# Designing an antibody against acyl carrier protein

The target is a Terrabacteria acyl carrier protein, which carries growing acyl chains during fatty acid synthesis. The site is a mostly helical surface where acidic residues surround a hydrophobic patch.

Target sequence: MNNLDKIKNIVAENLGCSVEELDENTNLIEDLKADSLDIVELTMAIEEEFGISIKDEDIEKINTIGNILEYVEK

Starting antibody Fv: VH: EVQLVQSGAEVKKPGSSVKVSCKASGGSFRYSVISWVRQAPGQGLEWMGGILPVLGIINYAQKFQGRVTITADESTSTAYMELSSLRSEDTAVYYCARLVLGKTGYWSWGQGTLVTVSS VL: NFMLTQPHSVSESPGKTVTISCTRSSGELRPKSVYWYQQRPGSAPTTVIYRNLRLRSGVPDRFSGSIDSSSNSASLTISGLKTEDEADYYCQSYDGNLLDFVFGGGTKLTVL

Predicted structure:
Amino acid sequence: MNNLDKIKNIVAENLGCSVEELDENTNLIEDLKADSLDIVELTMAIEEEFGISIKDEDIEKINTIGNILEYVEK
Amino acid sequence: EVQLVQSGAEVKKPGSSVKVSCKASGGSFRYSVISWVRQAPGQGLEWMGGILPVLGIINYAQKFQGRVTITADESTSTAYMELSSLRSEDTAVYYCARLVLGKTGYWSWGQGTLVTVSS
Amino acid sequence: NFMLTQPHSVSESPGKTVTISCTRSSGELRPKSVYWYQQRPGSAPTTVIYRNLRLRSGVPDRFSGSIDSSSNSASLTISGLKTEDEADYYCQSYDGNLLDFVFGGGTKLTVL
């Protein structure tokens, strides 16, 4: 399972949406109606899955699934 | 296990202030939402305000704006709520509630702190 | 801001089903932003339902939550009612962008 697919699964599970709806351009707030609590909770799930630490200032910059992918792969 | 232990009951005079502490154990304090809720005798739950340390967000219910101050000390995993200019109608049980993001996803409640305001 | 309206009380016999409503005055009530709490006399509230209508671990599956978008309301349903279910029940929702939390007025459940 590639990184994009892992991220889509995490987003679908945490926001209660269908993984088939998701692509790199999906905006977490505008398209999926995520609130600030959702974003923090999603960030923690990403950190756990990929074994990374996302800086506090970077949490606020996560807007799309593609943004998460870029962060995970850098 | 997630636990919240609040400071003990207090008796206060009108016009004074009270500061209630809420010590959290288990889970990440930084990634916790700490909410303060009070309950006057025979009444329902009334939200006072909350704090999310990781994003630096603090918000107060409009009713308490200007009288309530909520703070958090990450080094001791302790949140505080201070209510000033106390009146008799502020007599209530004050609860802290904690949501640890990314794990359980639900609120755990402290045991409550009775604050009695009487002359 | 918005308000959450609950009935003051409901009652039902053991073994039956009861539903407690929670109606939001303005704005959309979504499953991810609805919580339900149980409070017994003299005790702190405990969570029953949390985000996306999930049951807290240890809560019997005869408790369930639902959303009706047409009436903009949430419901807590308790089937197979037991005397131990007697408590006050509160709904709660929020605007998570501002941490702006709102509680319903509470519903006293009596099991007769």

All structures and outcomes here are computational estimates, and none has been measured. Binder residues carry H: (heavy) or L: (light) and are numbered sequentially along each chain; target residues have no prefix. Each design modifies the working design, the best so far, and replaces it only if predicted to be better.

## 1. L:R54L

L:Arg54, in CDR-L2, only grazes Glu13. If built, would the L:R54L variant beat the starting design at binding?

Result: Most likely yes, by prediction, and the substitution is kept. The leucine makes no steady target contact, so the contacts do not explain the gain.

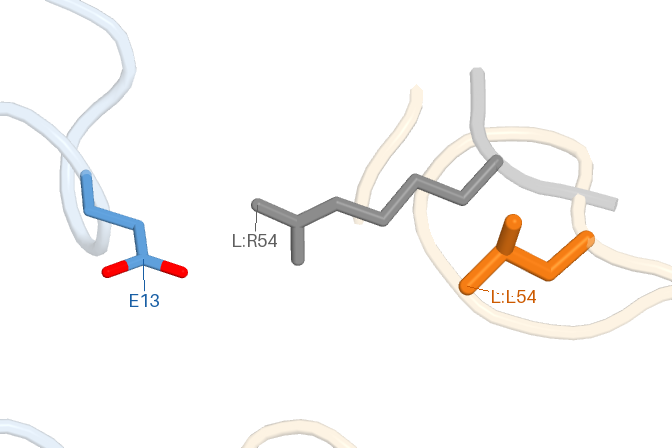
L:R54L near Glu13, with the old side chain gray, the new one orange and the target's residues blue. These views use one predicted model apiece and draw its polar contacts as dashes; the text counts only contacts that most of the models share.

## 2. L:K32N

L:Lys32, in CDR-L1, forms salt bridges with Asp38 and Glu41. What is the expected effect of L:K32N?

Result: It is expected to diminish binding. The variant cannot be placed reliably on the target. Neutral, shorter asparagine probably cannot replace a positive charge between two carboxylates.

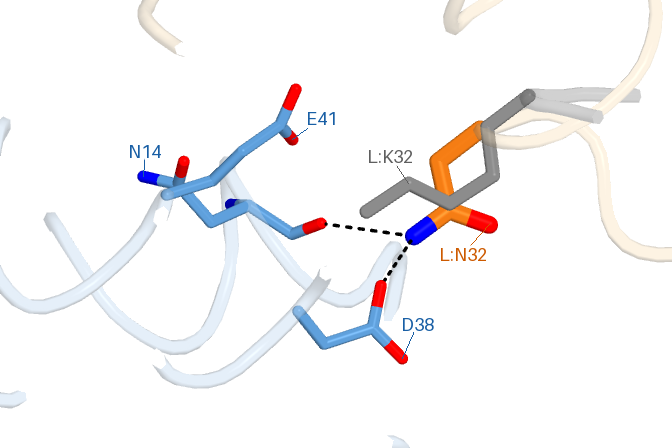
L:K32N with Asn14, Asp38 and Glu41.

## 3. L:G96V

L:Gly96, in CDR-L3, lightly touches Asp35, Ser36 and Leu37. If we swap in L:G96V, does the binder hold on any differently?

Result: Yes, its predicted hold is far weaker. No dependable bound arrangement emerges. Valine, branched next to the backbone, may crowd or distort this loop.

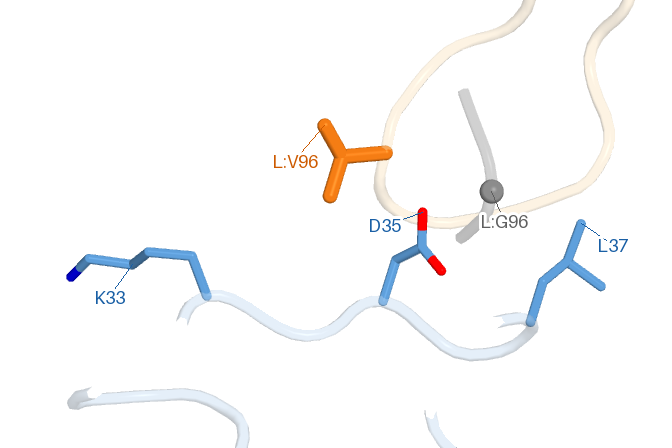
L:G96V laid onto the earlier design's pose, with Lys33, Asp35 and Leu37.

## 4. L:R30S

L:Arg30, in CDR-L1, forms salt bridges with Asp35 and Asp38. Does L:R30S bind less or more avidly than the working design?

Result: Less avidly, as modelled. Serine has no steady contact. L:Lys32 gains packing against Asp38 and a hydrogen bond to the Lys33 backbone, while L:Arg51 gains a salt bridge to Asp38. In this variant, those gains apparently fail to offset the change.

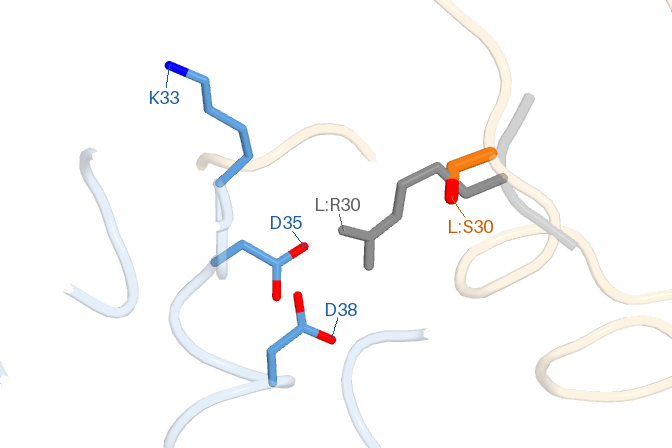
L:R30S with Lys33, Asp35 and Asp38.

## 5. H:L101I

H:Leu101, in CDR-H3, rests against Leu37, Val40 and Glu41. Does H:L101I make this a weaker binder?

Result: Yes, it is predicted to be far weaker. The modelled complex is too uncertain to assign contacts. Isoleucine matches leucine in size but branches earlier, suggesting that shape matters here.

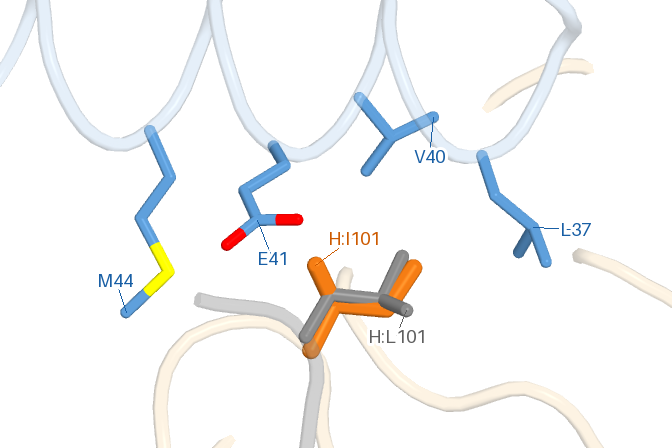
H:L101I with Leu37, Val40, Glu41 and Met44.

## 6. H:I57M

H:Ile57, in CDR-H2, just reaches Ser36. Is the H:I57M version a better binder than the working design?

Result: Yes, it is the better predicted binder and becomes the working design. Methionine settles against Ser36, probably because its longer, flexible side chain closes the gap.

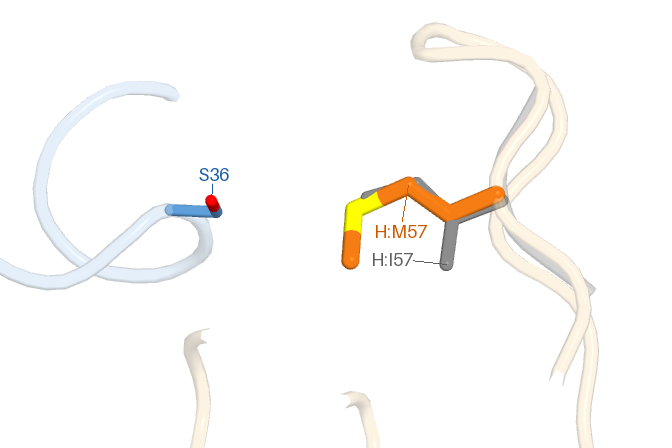
H:I57M with Ser36.

## 7. L:R30G/L:Y94G

L:Arg30 pairs with Asp35 and Asp38, and L:Tyr94, in CDR-L3, lies against Leu37. Would L:R30G/L:Y94G beat the working design?

Result: Probably not; they are predicted to be about even, so neither substitution is kept. Neither glycine makes steady contact. H:Lys103 loses its Glu13 salt bridge, and L:Lys32 loses its links to Glu41 and the Asn14 backbone. The contacts do not explain why so much loss is tolerated.

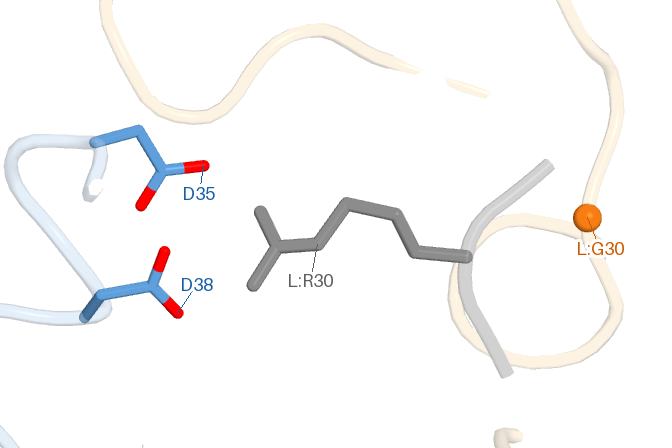
L:R30G with Asp35 and Asp38.

## 8. L:L29I

L:Leu29, in CDR-L1, has no lasting contact with the target. What is the expected effect of L:L29I?

Result: It is expected to diminish binding greatly. The variant has no trustworthy placement. The leucine may support the loop that presents L:Arg30 and L:Lys32, though no contact demonstrates this.

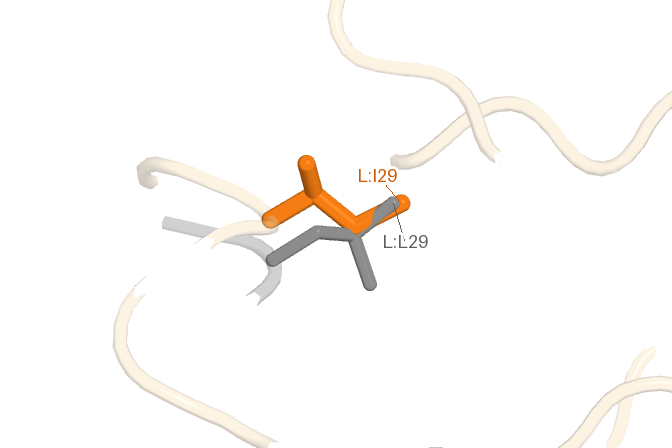
L:L29I laid onto the earlier design's pose, with no target residue close enough to draw.

## 9. H:L101G

H:Leu101 contacts Leu37, Val40 and Glu41. If we swap in H:L101G, does the binder's hold change?

Result: Yes, it is predicted to loosen. Glycine only skims Glu41, Met44 and Glu48. H:Tyr31 gains contacts with Thr43, Ile59 and the Ile54 backbone, but H:Met57 loses Ser36, L:Arg30 its Asp35 bridge and L:Lys32 its Asn14 hydrogen bond. Removing the hydrophobic side chain seems to shift the interface.

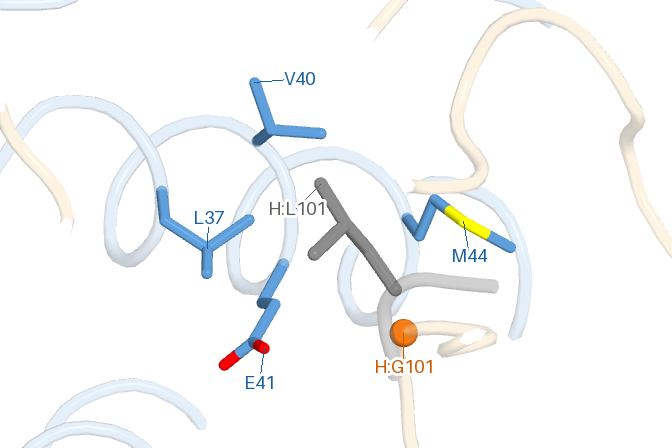
H:L101G with Leu37, Val40, Glu41 and Met44.

## 10. L:Y94E/L:G96F

In CDR-L3, L:Tyr94 leans on Leu37, while L:Gly96 brushes Asp35, Ser36 and Leu37. Does L:Y94E/L:G96F bind less or more avidly than the working design?

Result: Less avidly, by prediction. Phenylalanine meets Leu37, but glutamate finds no steady partner. H:Met57 loses Ser36, and the salt bridges from H:Lys103 to Glu13 and L:Arg30 to Asp38 disappear. Negative charge near an acidic surface, added bulk, or both could be responsible.

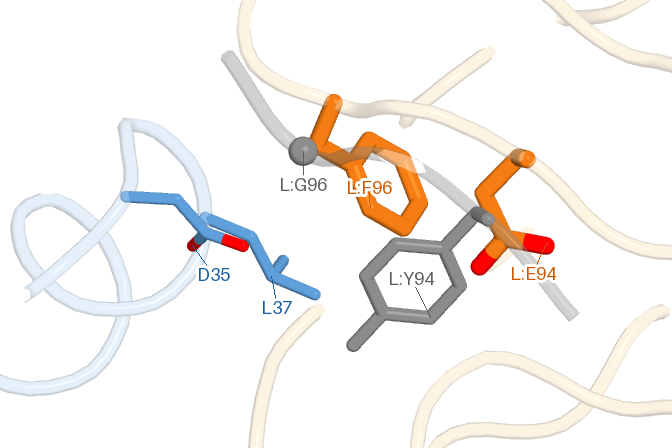
L:Y94E/L:G96F with Asp35 and Leu37.

## 11. L:R30S

With H:Met57 now in place, L:Arg30 still bridges Asp35 and Asp38. Does L:R30S weaken this working design?

Result: Yes, computed binding is far weaker. Serine again makes no steady contact, and L:Lys32 loses its Asn14 hydrogen bond and Glu41 salt bridge. Design 7 tolerates these same losses with its paired glycines, so lost contacts cannot be the whole explanation.

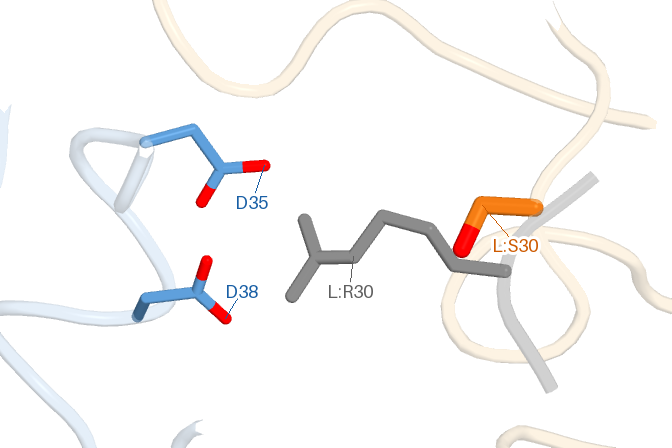
L:R30S with Asp35 and Asp38.

## 12. H:Y31K/H:W107P

H:Tyr31, in CDR-H1, covers Val40 and Met44 and hydrogen-bonds to Glu47; H:Trp107, in CDR-H3, has no steady target contact. Is H:Y31K/H:W107P a better binder than the working design?

Result: Yes, it is predicted to be better, and both substitutions are carried forward. Lysine keeps the packing and forms a salt bridge with Glu47, while proline makes no steady contact. H:Val33 gains packing against Leu37, and H:Leu55 against Ser36. Lysine's hydrocarbon stem and charged tip plausibly suit the patch's acidic edge, but neither substitution can be credited alone.

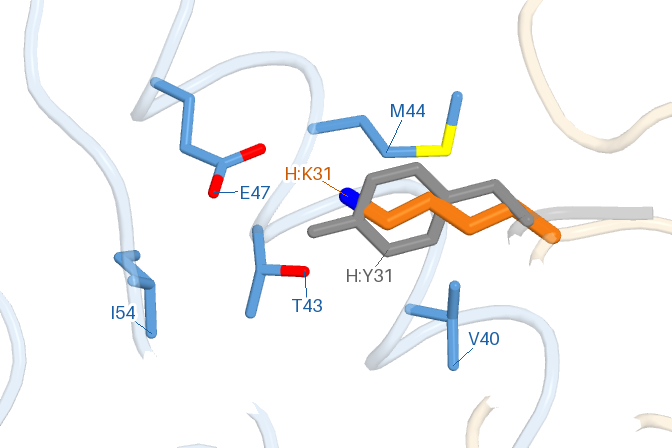
H:Y31K with Val40, Thr43, Met44, Glu47 and Ile54.

## 13. H:L55Q/H:K103H

H:Leu55, in CDR-H2, sits against Ser36 and Val40, and H:Lys103, in CDR-H3, forms a salt bridge with Glu13. Would H:L55Q/H:K103H beat the working design?

Result: Probably not; it is predicted to fall far short. Glutamine retains only Val40, and histidine has no steady contact. The cost may come from polarity on the hydrophobic patch, from a mostly neutral histidine replacing a charge, or from both.

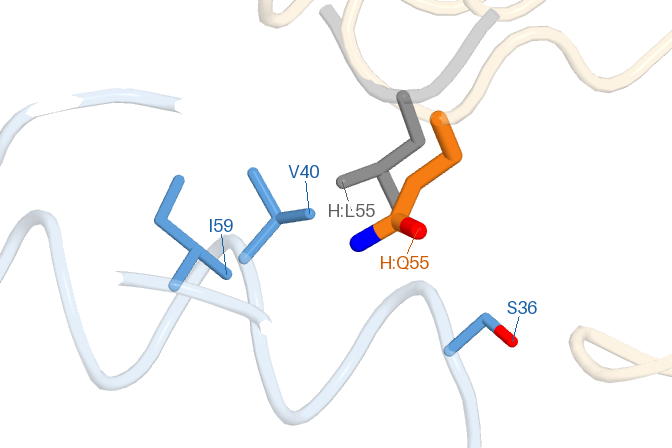
H:L55Q with Ser36, Val40 and Ile59.

## 14. H:V33M

H:Val33, in CDR-H1, nestles against Leu37. What is the expected effect of H:V33M?

Result: It is expected to diminish binding sharply. Methionine makes no steady contact, and H:Leu55 loses Ser36. The longer side chain probably does not fit where compact valine does.

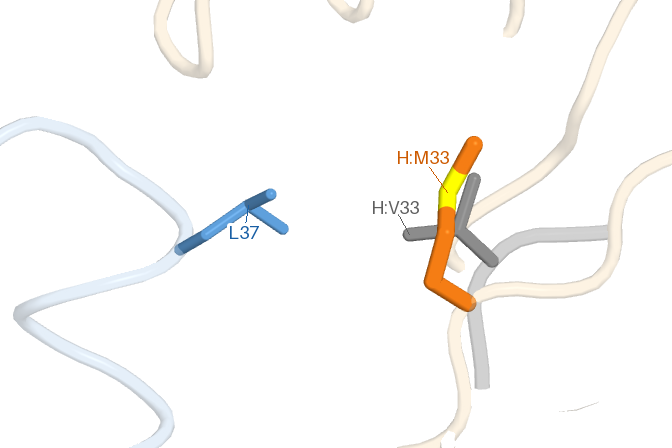
H:V33M with Leu37.

## 15. L:R51K/L:Y94F

L:Arg51, in CDR-L2, forms a salt bridge with Glu41, and L:Tyr94 contacts Leu37. If we swap in L:R51K/L:Y94F, does the binder hold on differently?

Result: Yes, its predicted hold is much poorer. Its position on the target is uncertain. Arginine's reach and multiple hydrogen-bond donors may matter, as may tyrosine's hydroxyl; this design cannot separate them.

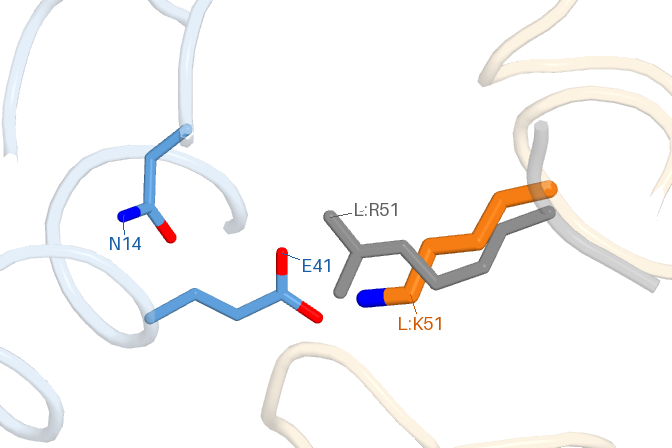
L:R51K laid onto the earlier design's pose, with Asn14 and Glu41.

## The final design

Design 12 is the best overall. It carries H:Y31K/H:I57M/H:W107P/L:R54L and is predicted to bind far better than the start, with a confidently modelled interface.

Final sequence: VH: EVQLVQSGAEVKKPGSSVKVSCKASGGSFRKSVISWVRQAPGQGLEWMGGILPVLGMINYAQKFQGRVTITADESTSTAYMELSSLRSEDTAVYYCARLVLGKTGYPSWGQGTLVTVSS VL: NFMLTQPHSVSESPGKTVTISCTRSSGELRPKSVYWYQQRPGSAPTTVIYRNLLLRSGVPDRFSGSIDSSSNSASLTISGLKTEDEADYYCQSYDGNLLDFVFGGGTKLTVL

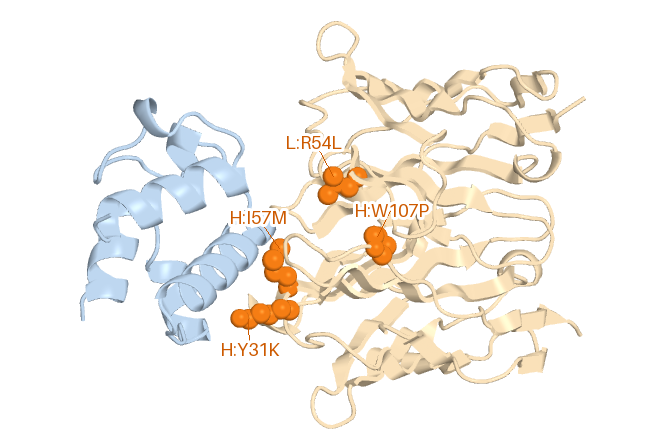
The whole final complex, with the target pale blue, the binder pale orange and side chains that differ from the start as orange spheres.

## What this target wants

The predictions favor closely fitted nonpolar side chains over Leu37 and Val40, supplied by H:Leu101, H:Val33, H:Val54 and H:Leu55, with flexible H:Met57 reaching Ser36. L:Tyr94 also touches Leu37, although its contribution is never isolated, and L:Asn97 hydrogen-bonds to the Ser36 backbone.

Around that patch, they favor long, positive side chains. L:Lys32 meets Asp38 and Glu41, L:Arg30 meets Asp35 and Asp38, and L:Arg51 meets Glu41, which also accepts a hydrogen bond from the H:Gly102 backbone. H:Arg30, H:Lys31 and H:Lys103 pair with Asp56, Glu47 and Glu13, respectively.

The predictions generally disfavor removing positive charges that form salt bridges, with design 7 the exception. They also disfavor enlarging L:Gly96 or H:Val33 and removing the side chain of H:Leu101. Shape appears to count alongside chemistry, since even isoleucine is a poor predicted replacement for H:Leu101 at the interface or L:Leu29 behind it.